Biochemist: What surface does this nanobody cover on its target, a DUF2489 domain-containing protein from Paraburkholderia saeva?

The target sequence: MSEEIAVPEGIKNKALWRKHCRKIHARAKDLVEGRLGIIEAARVICLLAIWTRVENEPVFQVFGAIDRETCYLPVGAVRAHWTPEALTREDVVIHASEIRWRNQAIAAAATLVEQYKWAGR

The starting nanobody: QVQLVESGGGLVQAGGSLRLSCAASGYTSSIYLVGWFRQAPGKEREGVAAMNKGGSTTLYADSVKGRFTISRDKGKNTVYLQMDSLKPEDTATYYCAAYVTGRTIRGSLQWGQGTQVTVSS

The predicted pose of the binder on its target:
């Protein structure tokens, strides 16, 4: 049974903080359930981690490592700005990165789903 | 070290627009995430917009979504916040922030000195 995590030091608007925690839970769930890709999930979860002051916690650092490795890869809507030839080359790198990180990303996301279950109600 | 300097603030009537700039200098290759925060009198500092290093993923506060756009200049170490359809509620000091890491995944937030935005009714 997941309980609300402690509000970080210096956070005074607890309602806004809980809203951001709800987004963390939703994005982690989207990744676990296959609605969101590993690289895209890492990008958005890292940003939310900054806003909730958990960016240096180990589970969030998994997504940080993924984002550092993949931050320039053309994933998502930005692909429309790339030539088909470039996408063909980059897709090799994208697929390799997703395979390498899959188990760690899913495990980290599953941990977040449980840790933030209180926010998802 | 990284230094951040904001500019572009000022007084504007409701419905108007402003563009904030954040010039980064120093060891800017260490910047992984960049964003804008704001603090109104008597309130805590809150996240407004954030962007990953590659520029492909953004996060916006719900209160500014659709009105504000974060972007960066590839040729300069400059991050922008385009603020359209401004409301009196947007009145605040706006701060540029960068999440900076060294050789490890652990990092810290670095802050600019802030620029004042005042929106009159």
């Amino acid at each position: 049974m997941s309980e609300e995590i402690a509000v970080p030091e210096g956070i005074k608007n607890k309602a806004l903080w809980r809203k951001h925690c709800r987004k963390i839970h939703a994005r982690a769930k989207d990744l676990v359930e296959g609605r969101l890709g590993i690289i895209e999930a890492a990008r958005v979860i890292c940003l939310l981690a900054i806003w909730t002051r958990v960016e240096n916690e180990p589970v969030f650092q998994v997504f940080g490592a993924i984002d550092r490795e993949t931050c320039y890869l053309p994933v998502g809507a930005v692909r429309a700005h790339w030539t088909p030839e470039a996408l063909t080359r980059e897709d090799v790198v994208i697929h390799a990165s997703e395979i390498r990180w899959r188990n760690q990303a899913i495990a980290a996301a599953a941990t977040l789903v449980e840790q933030y279950k209180w926010a998802g109600r | 070290q990284v230094q951040l300097v904001e500019s572009g603030g000022g007084l504007v009537q409701a419905g108007g627009s402003l563009r904030l700039s954040c010039a980064a200098s120093g060891y800017t290759s260490s910047i992984y995430l960049v964003g804008w925060f704001r603090q109104a009198p008597g309130k805590e500092r809150e996240g407004v917009a954030a962007m990953n290093k590659g520029g492909s993923t953004t996060l916006y506060a719900d209160s500014v979504k659709g009105r504000f756009t974060i972007s960066r200049d590839k040729g300069k170490n400059t991050v922008y916040l385009q603020m359209d359809s401004l409301k009196p509620e947007d009145t605040a000091t706006y701060y540029c922030a960068a999440y900076v890491t060294g050789r490890t995944i652990r990092g810290s937030l670095q802050w600019g000195q802030g620029t004042q935005v005042t929106v009159s009714s």

Structural biologist: A largely helical face, with a hydrophobic patch at L47, L48, I50 and W51 and charged residues around it, including K19, K23, R43, D67 and R68. Every structure and binding outcome here is a computational prediction, not a measurement. Numbering runs sequentially along each chain, without an antibody scheme.

Biochemist: Take the nanobody mutations Y32R, S56D and G102S. In CDR1, Y32 lies against target R68. In CDR2, S56 hydrogen-bonds to target R43 and touches V78. G102, in CDR3, has no steady partner. How does this design fare?

Structural biologist: Far worse, as predicted. No convincing complex forms, so I can't single out a cause. The start remains the incumbent, our best so far.

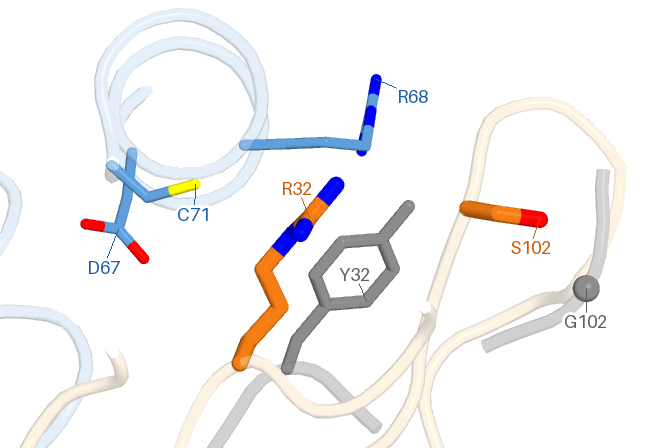
Y32R and G102S near target D67, R68 and C71, with old side chains gray, new ones orange and target residues blue. Dashes in these pictures mark polar contacts in a single prediction; the description keeps to bonds found in a majority of the models.

Biochemist: Now Y32R and S56D with L33Y. CDR1's L33 rests on target C46, L47 and I50. Does this weaken the interaction?

Structural biologist: No, it is predicted to tighten, making this the incumbent. R32 forms a salt bridge with target D67, Y33 keeps leucine's contacts while hydrogen-bonding to D67, and D56 pairs with target R43. Complementary charges plausibly help, but the previous design had them too, so context matters.

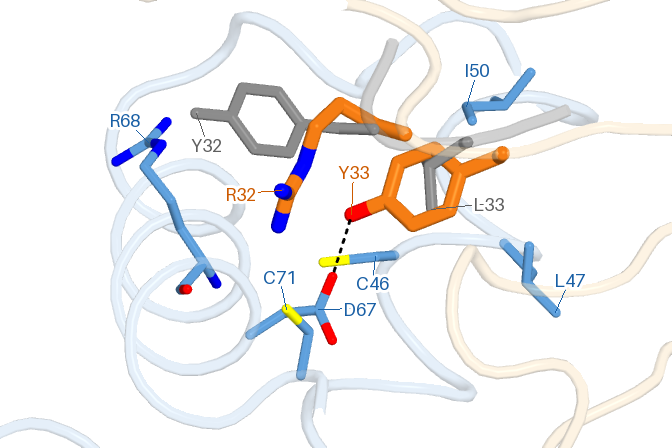
L33Y and Y32R beside target C46, L47, I50, D67 and R68.

Biochemist: D56E and L59E, both in CDR2? D56 pairs with target R43, and L59 covers L47, L48 and W51. Tighter or looser?

Structural biologist: Much looser in the prediction, with no reliable pose. Putting a charge against that hydrophobic patch is probably costly, though D56E may contribute.

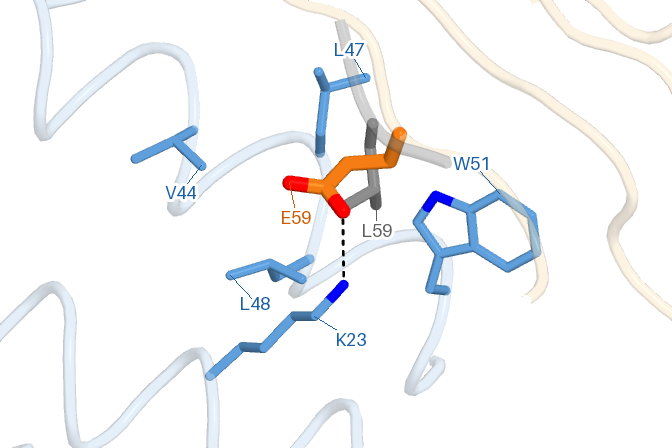
L59E near target L47, L48 and W51.

Biochemist: How does K53V with Y99N compare? CDR2's K53 has no steady contact, while CDR3's Y99 leans on target I50 and E55.

Structural biologist: It is predicted to fare worse. V53 reaches target C71, but N99 only grazes I50. Losing the ring's broad surface may outweigh the new contact.

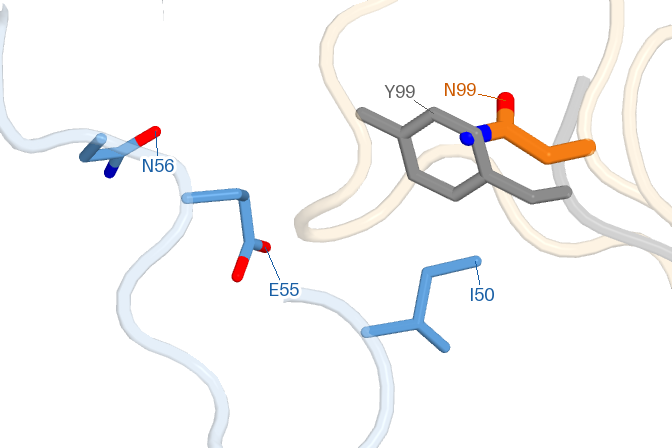
Y99N beside target I50, E55 and N56.

Biochemist: CDR2's T57 touches target R43 and V44, and L59 sits on the hydrophobic patch. Do T57V and L59S weaken the interaction?

Structural biologist: Yes, severely, in the model, which finds no dependable pose. Both polar replacements for L59 accompany this collapse, suggesting that the patch needs nonpolar cover, although neither came alone.

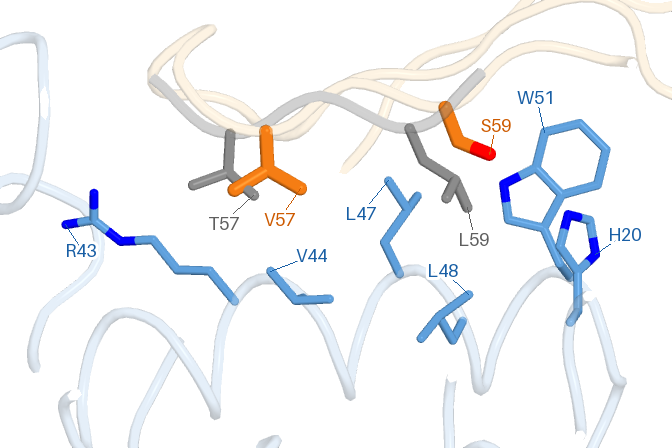
L59S and T57V near target R43, V44, L47, L48 and W51.

Biochemist: Tighter or looser with R32Y, G54N and R106F? R32 pairs with target D67, CDR2's G54 brushes C71, and CDR3's R106 touches N56.

Structural biologist: Looser, by prediction. N54 hydrogen-bonds to the backbone of target C71, and F106 spreads over C46, I50, E55, Q61 and G64. But Y32 keeps only R68, and the added contacts apparently don't make up for the salt bridge.

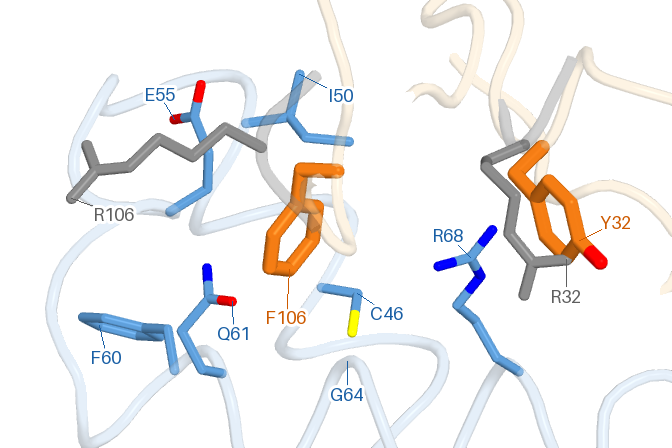
R106F and R32Y near target I50, E55, Q61 and R68, with the old binder laid onto the new pose.

Biochemist: How does Y99F with I105V fare? In CDR3, Y99 meets target I50 and E55, and I105 meets Q61.

Structural biologist: Better, the prediction says, and both are carried forward. F99 keeps the same partners, so the hydroxyl seems dispensable. V105 now touches target G64 and A65 as well as Q61. Those small residues may let a shorter side chain nestle against the helix, though the two mutations can't be separated.

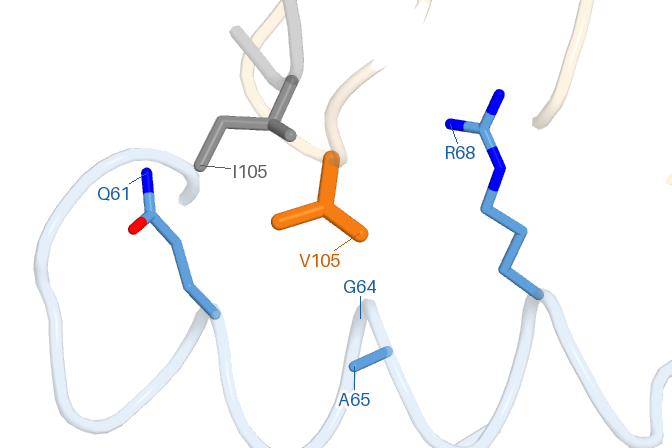
I105V beside target Q61, G64, A65 and R68.

Biochemist: Do R32Y and R106F weaken this incumbent? R32 pairs with target D67, and R106 hydrogen-bonds to the backbone of N56.

Structural biologist: Yes, a large loss is predicted. F106 again finds many neighbors, but the salt bridge goes, as do hydrogen bonds from the nanobody's T101, G102 and T104 to target R68. I infer that CDR3 sits less favorably.

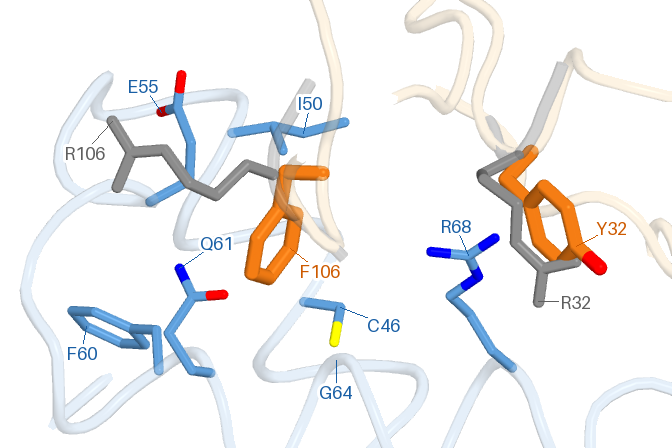
R106F and R32Y near target I50, F60, Q61 and R68.

Biochemist: Y33S and D56S? Y33 touches target C46, L47 and I50 and hydrogen-bonds to D67, while D56 pairs with R43. Tighter or looser?

Structural biologist: Predicted tighter, giving a new incumbent. S33 only skims L47 and I50, and the restored S56 hydrogen-bonds to R43 and touches V78. The contacts don't explain the gain, but neither the ring nor that salt bridge appears necessary.

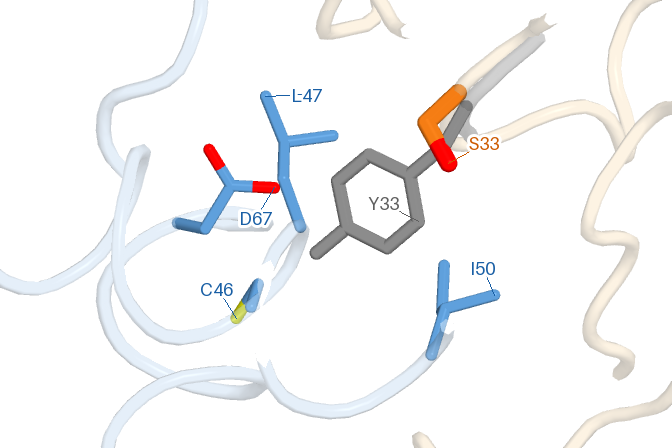
Y33S beside target C46, L47, I50 and D67.

Biochemist: R32 now holds both the side chain and backbone of target D67, despite the like charge of R68 nearby. S56 holds R43. How do R32S and S56G fare?

Structural biologist: Far worse, computationally. S32 touches target G64 instead, and G56 has no steady partner. The framework suffers too: F37 leaves target W51, and D62 loses its salt bridge to target K19. Removing local anchors seems to unsettle the wider interface.

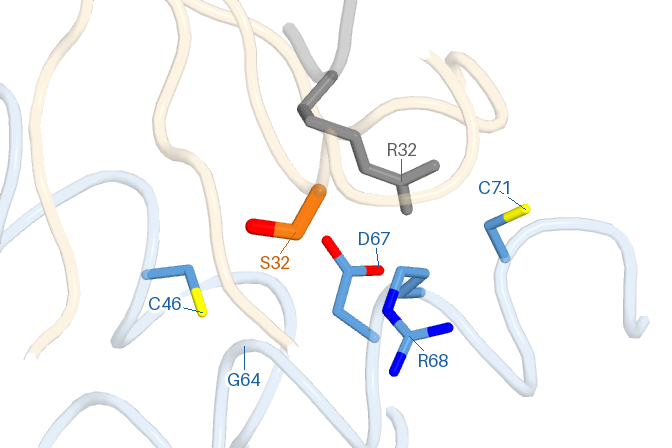
R32S near target G64, D67 and R68.

Biochemist: Do G102E and T104S weaken the interaction? Both CDR3 residues hydrogen-bond to target R68 through their backbones.

Structural biologist: No, predicted binding is essentially unaffected, and the incumbent stays. S104 keeps its bond, as a backbone interaction readily can. E102 makes only glancing contact with R68, with no salt bridge despite the opposite charge.

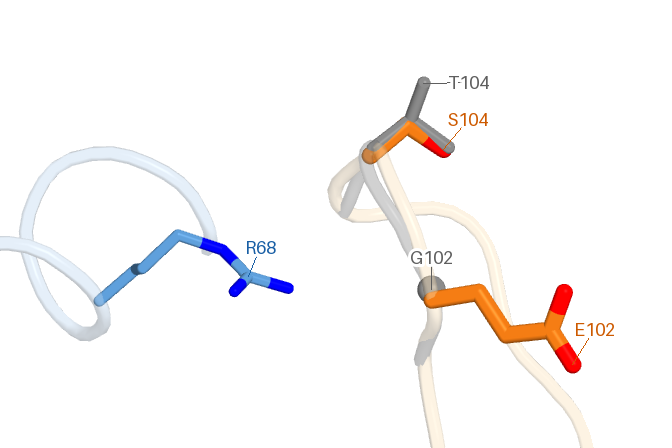
T104S and G102E beside target R68.

Biochemist: Tighter or looser after R32S and V105I? R32 grips target D67, and V105 fits against Q61, G64 and A65.

Structural biologist: Much looser, as modelled, and the pose shifts. S32 hydrogen-bonds to D67 and the G64 backbone, but I105 has no steady contact and framework F37 loses target W51. A short, neutral side chain seems a poor substitute for arginine, though isoleucine may share the blame.

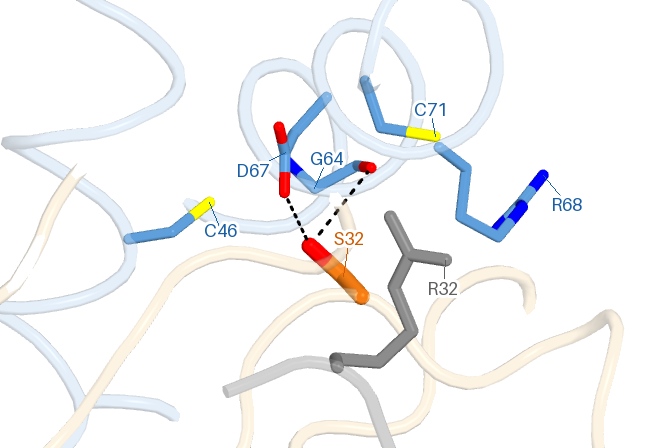
R32S beside target C46, G64, D67 and R68.

Biochemist: How about R32K with L109K? R32 pairs with target D67, and CDR3's L109 rests on I50.

Structural biologist: That is predicted to fare far worse. K32 hardly reaches D67, K109 scarcely meets I50, and V105 loses target G64 and A65. Lysine keeps arginine's charge but lacks its branched hydrogen-bonding group, and probably suits the nonpolar I50 poorly too.

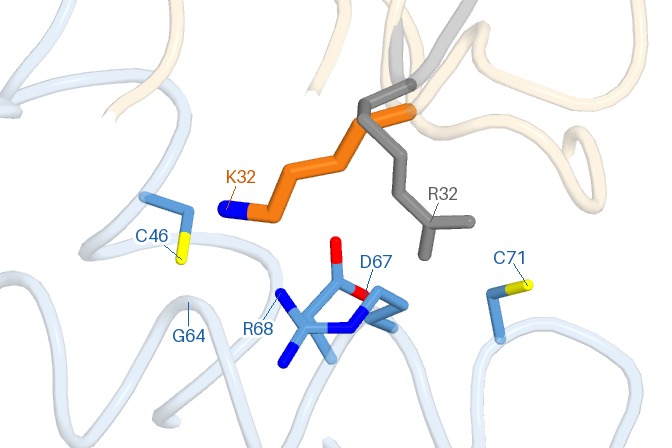
R32K near target G64, D67 and R68.

Biochemist: Do R32S, T57V and L109I weaken the interaction? The old residues meet target D67, R43 with V44, and I50, respectively.

Structural biologist: Yes, it is predicted to weaken, though less drastically. S32 again hydrogen-bonds to D67, V57 adds target L47, and I109 adds R53 and E55. But the pose shifts, separating F37 from target W51 and L59 from target L48. The new contacts may only partly compensate.

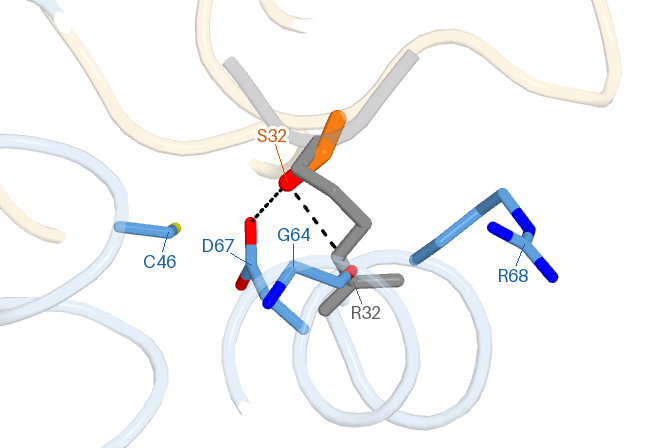
R32S near target G64, D67 and R68, with the old binder laid onto the new pose.

Biochemist: Tighter or looser with R32M and L109Y, again replacing partners of target D67 and I50?

Structural biologist: Far looser, by prediction. Y109 still touches I50, but M32 meets only target R68, which loses its hydrogen bonds from T101 and G102. Methionine is long but can't form a salt bridge, so length alone seems insufficient.

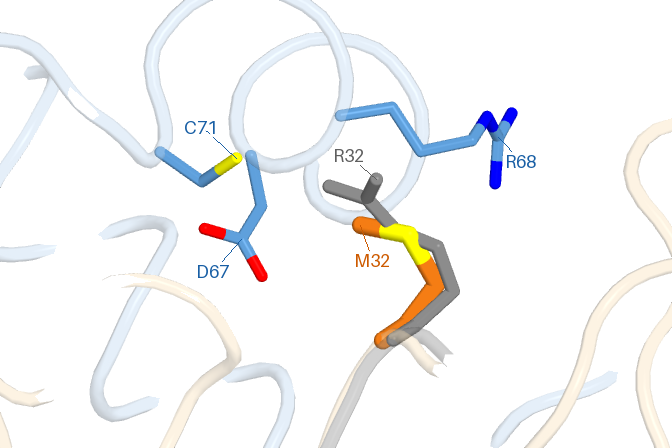
R32M near target D67, R68 and C71.

Biochemist: How do R32S, V105L and R106F fare? R32 holds target D67, V105 lies against Q61, G64 and A65, and R106 bonds to N56.

Structural biologist: Far worse in the prediction, with no credible pose. Losing the salt bridge while disturbing CDR3 could explain it, but I can't apportion the damage.

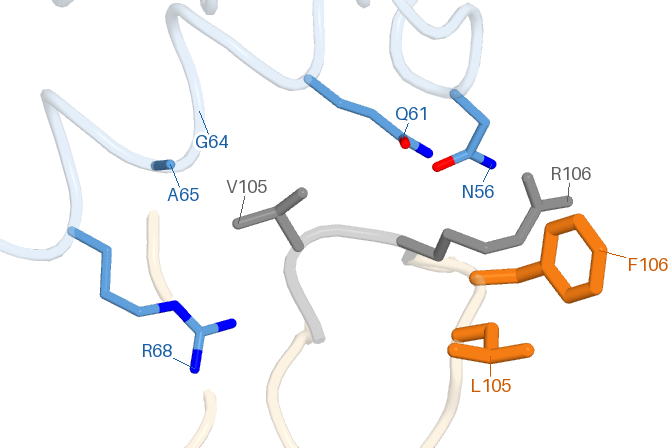
V105L and R106F near target N56, Q61, G64 and A65, with the variant laid onto the earlier design's pose.

Biochemist: Which design comes out best overall?

Structural biologist: The incumbent carrying Y32R, L33S, Y99F and I105V. It is predicted to bind far better than the start, with a confidently modelled interface.

Its sequence: QVQLVESGGGLVQAGGSLRLSCAASGYTSSIRSVGWFRQAPGKEREGVAAMNKGGSTTLYADSVKGRFTISRDKGKNTVYLQMDSLKPEDTATYYCAAFVTGRTVRGSLQWGQGTQVTVSS

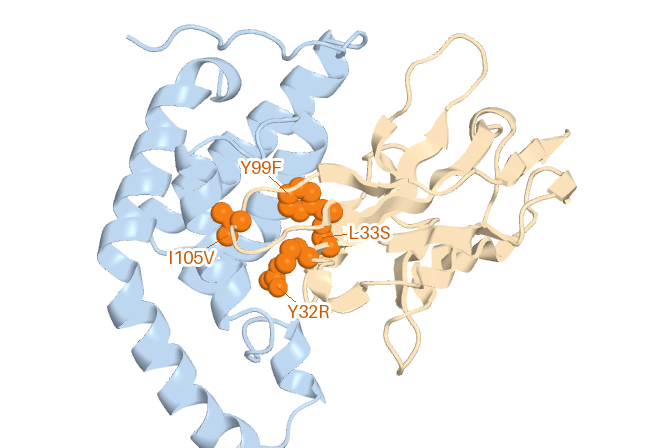
The final complex, with the target pale blue, the binder pale orange and side chains that differ from the start as orange spheres.

Biochemist: So what does this target want from a binder?

Structural biologist: The predictions favor arginine at binder position 32, facing target D67. Every design replacing it loses ground, though always alongside other mutations. They favor nonpolar cover for the hydrophobic patch: L59, F37 and A50 around target W51, with F99 and L109 on target I50. A compact valine at 105 suits target G64 and A65, and serine suffices at 33 and 56.

Around that core, the favored design keeps CDR3's hydrogen bonds to target R68 and N56, framework E44 against the K12 and N13 backbone, and D62 paired with target K19 and K23, although the framework was never varied. The predictions argue against polar residues at 59, giving up the ring at 99, lysine at 109, and trading the D67 salt bridge for extra contacts elsewhere.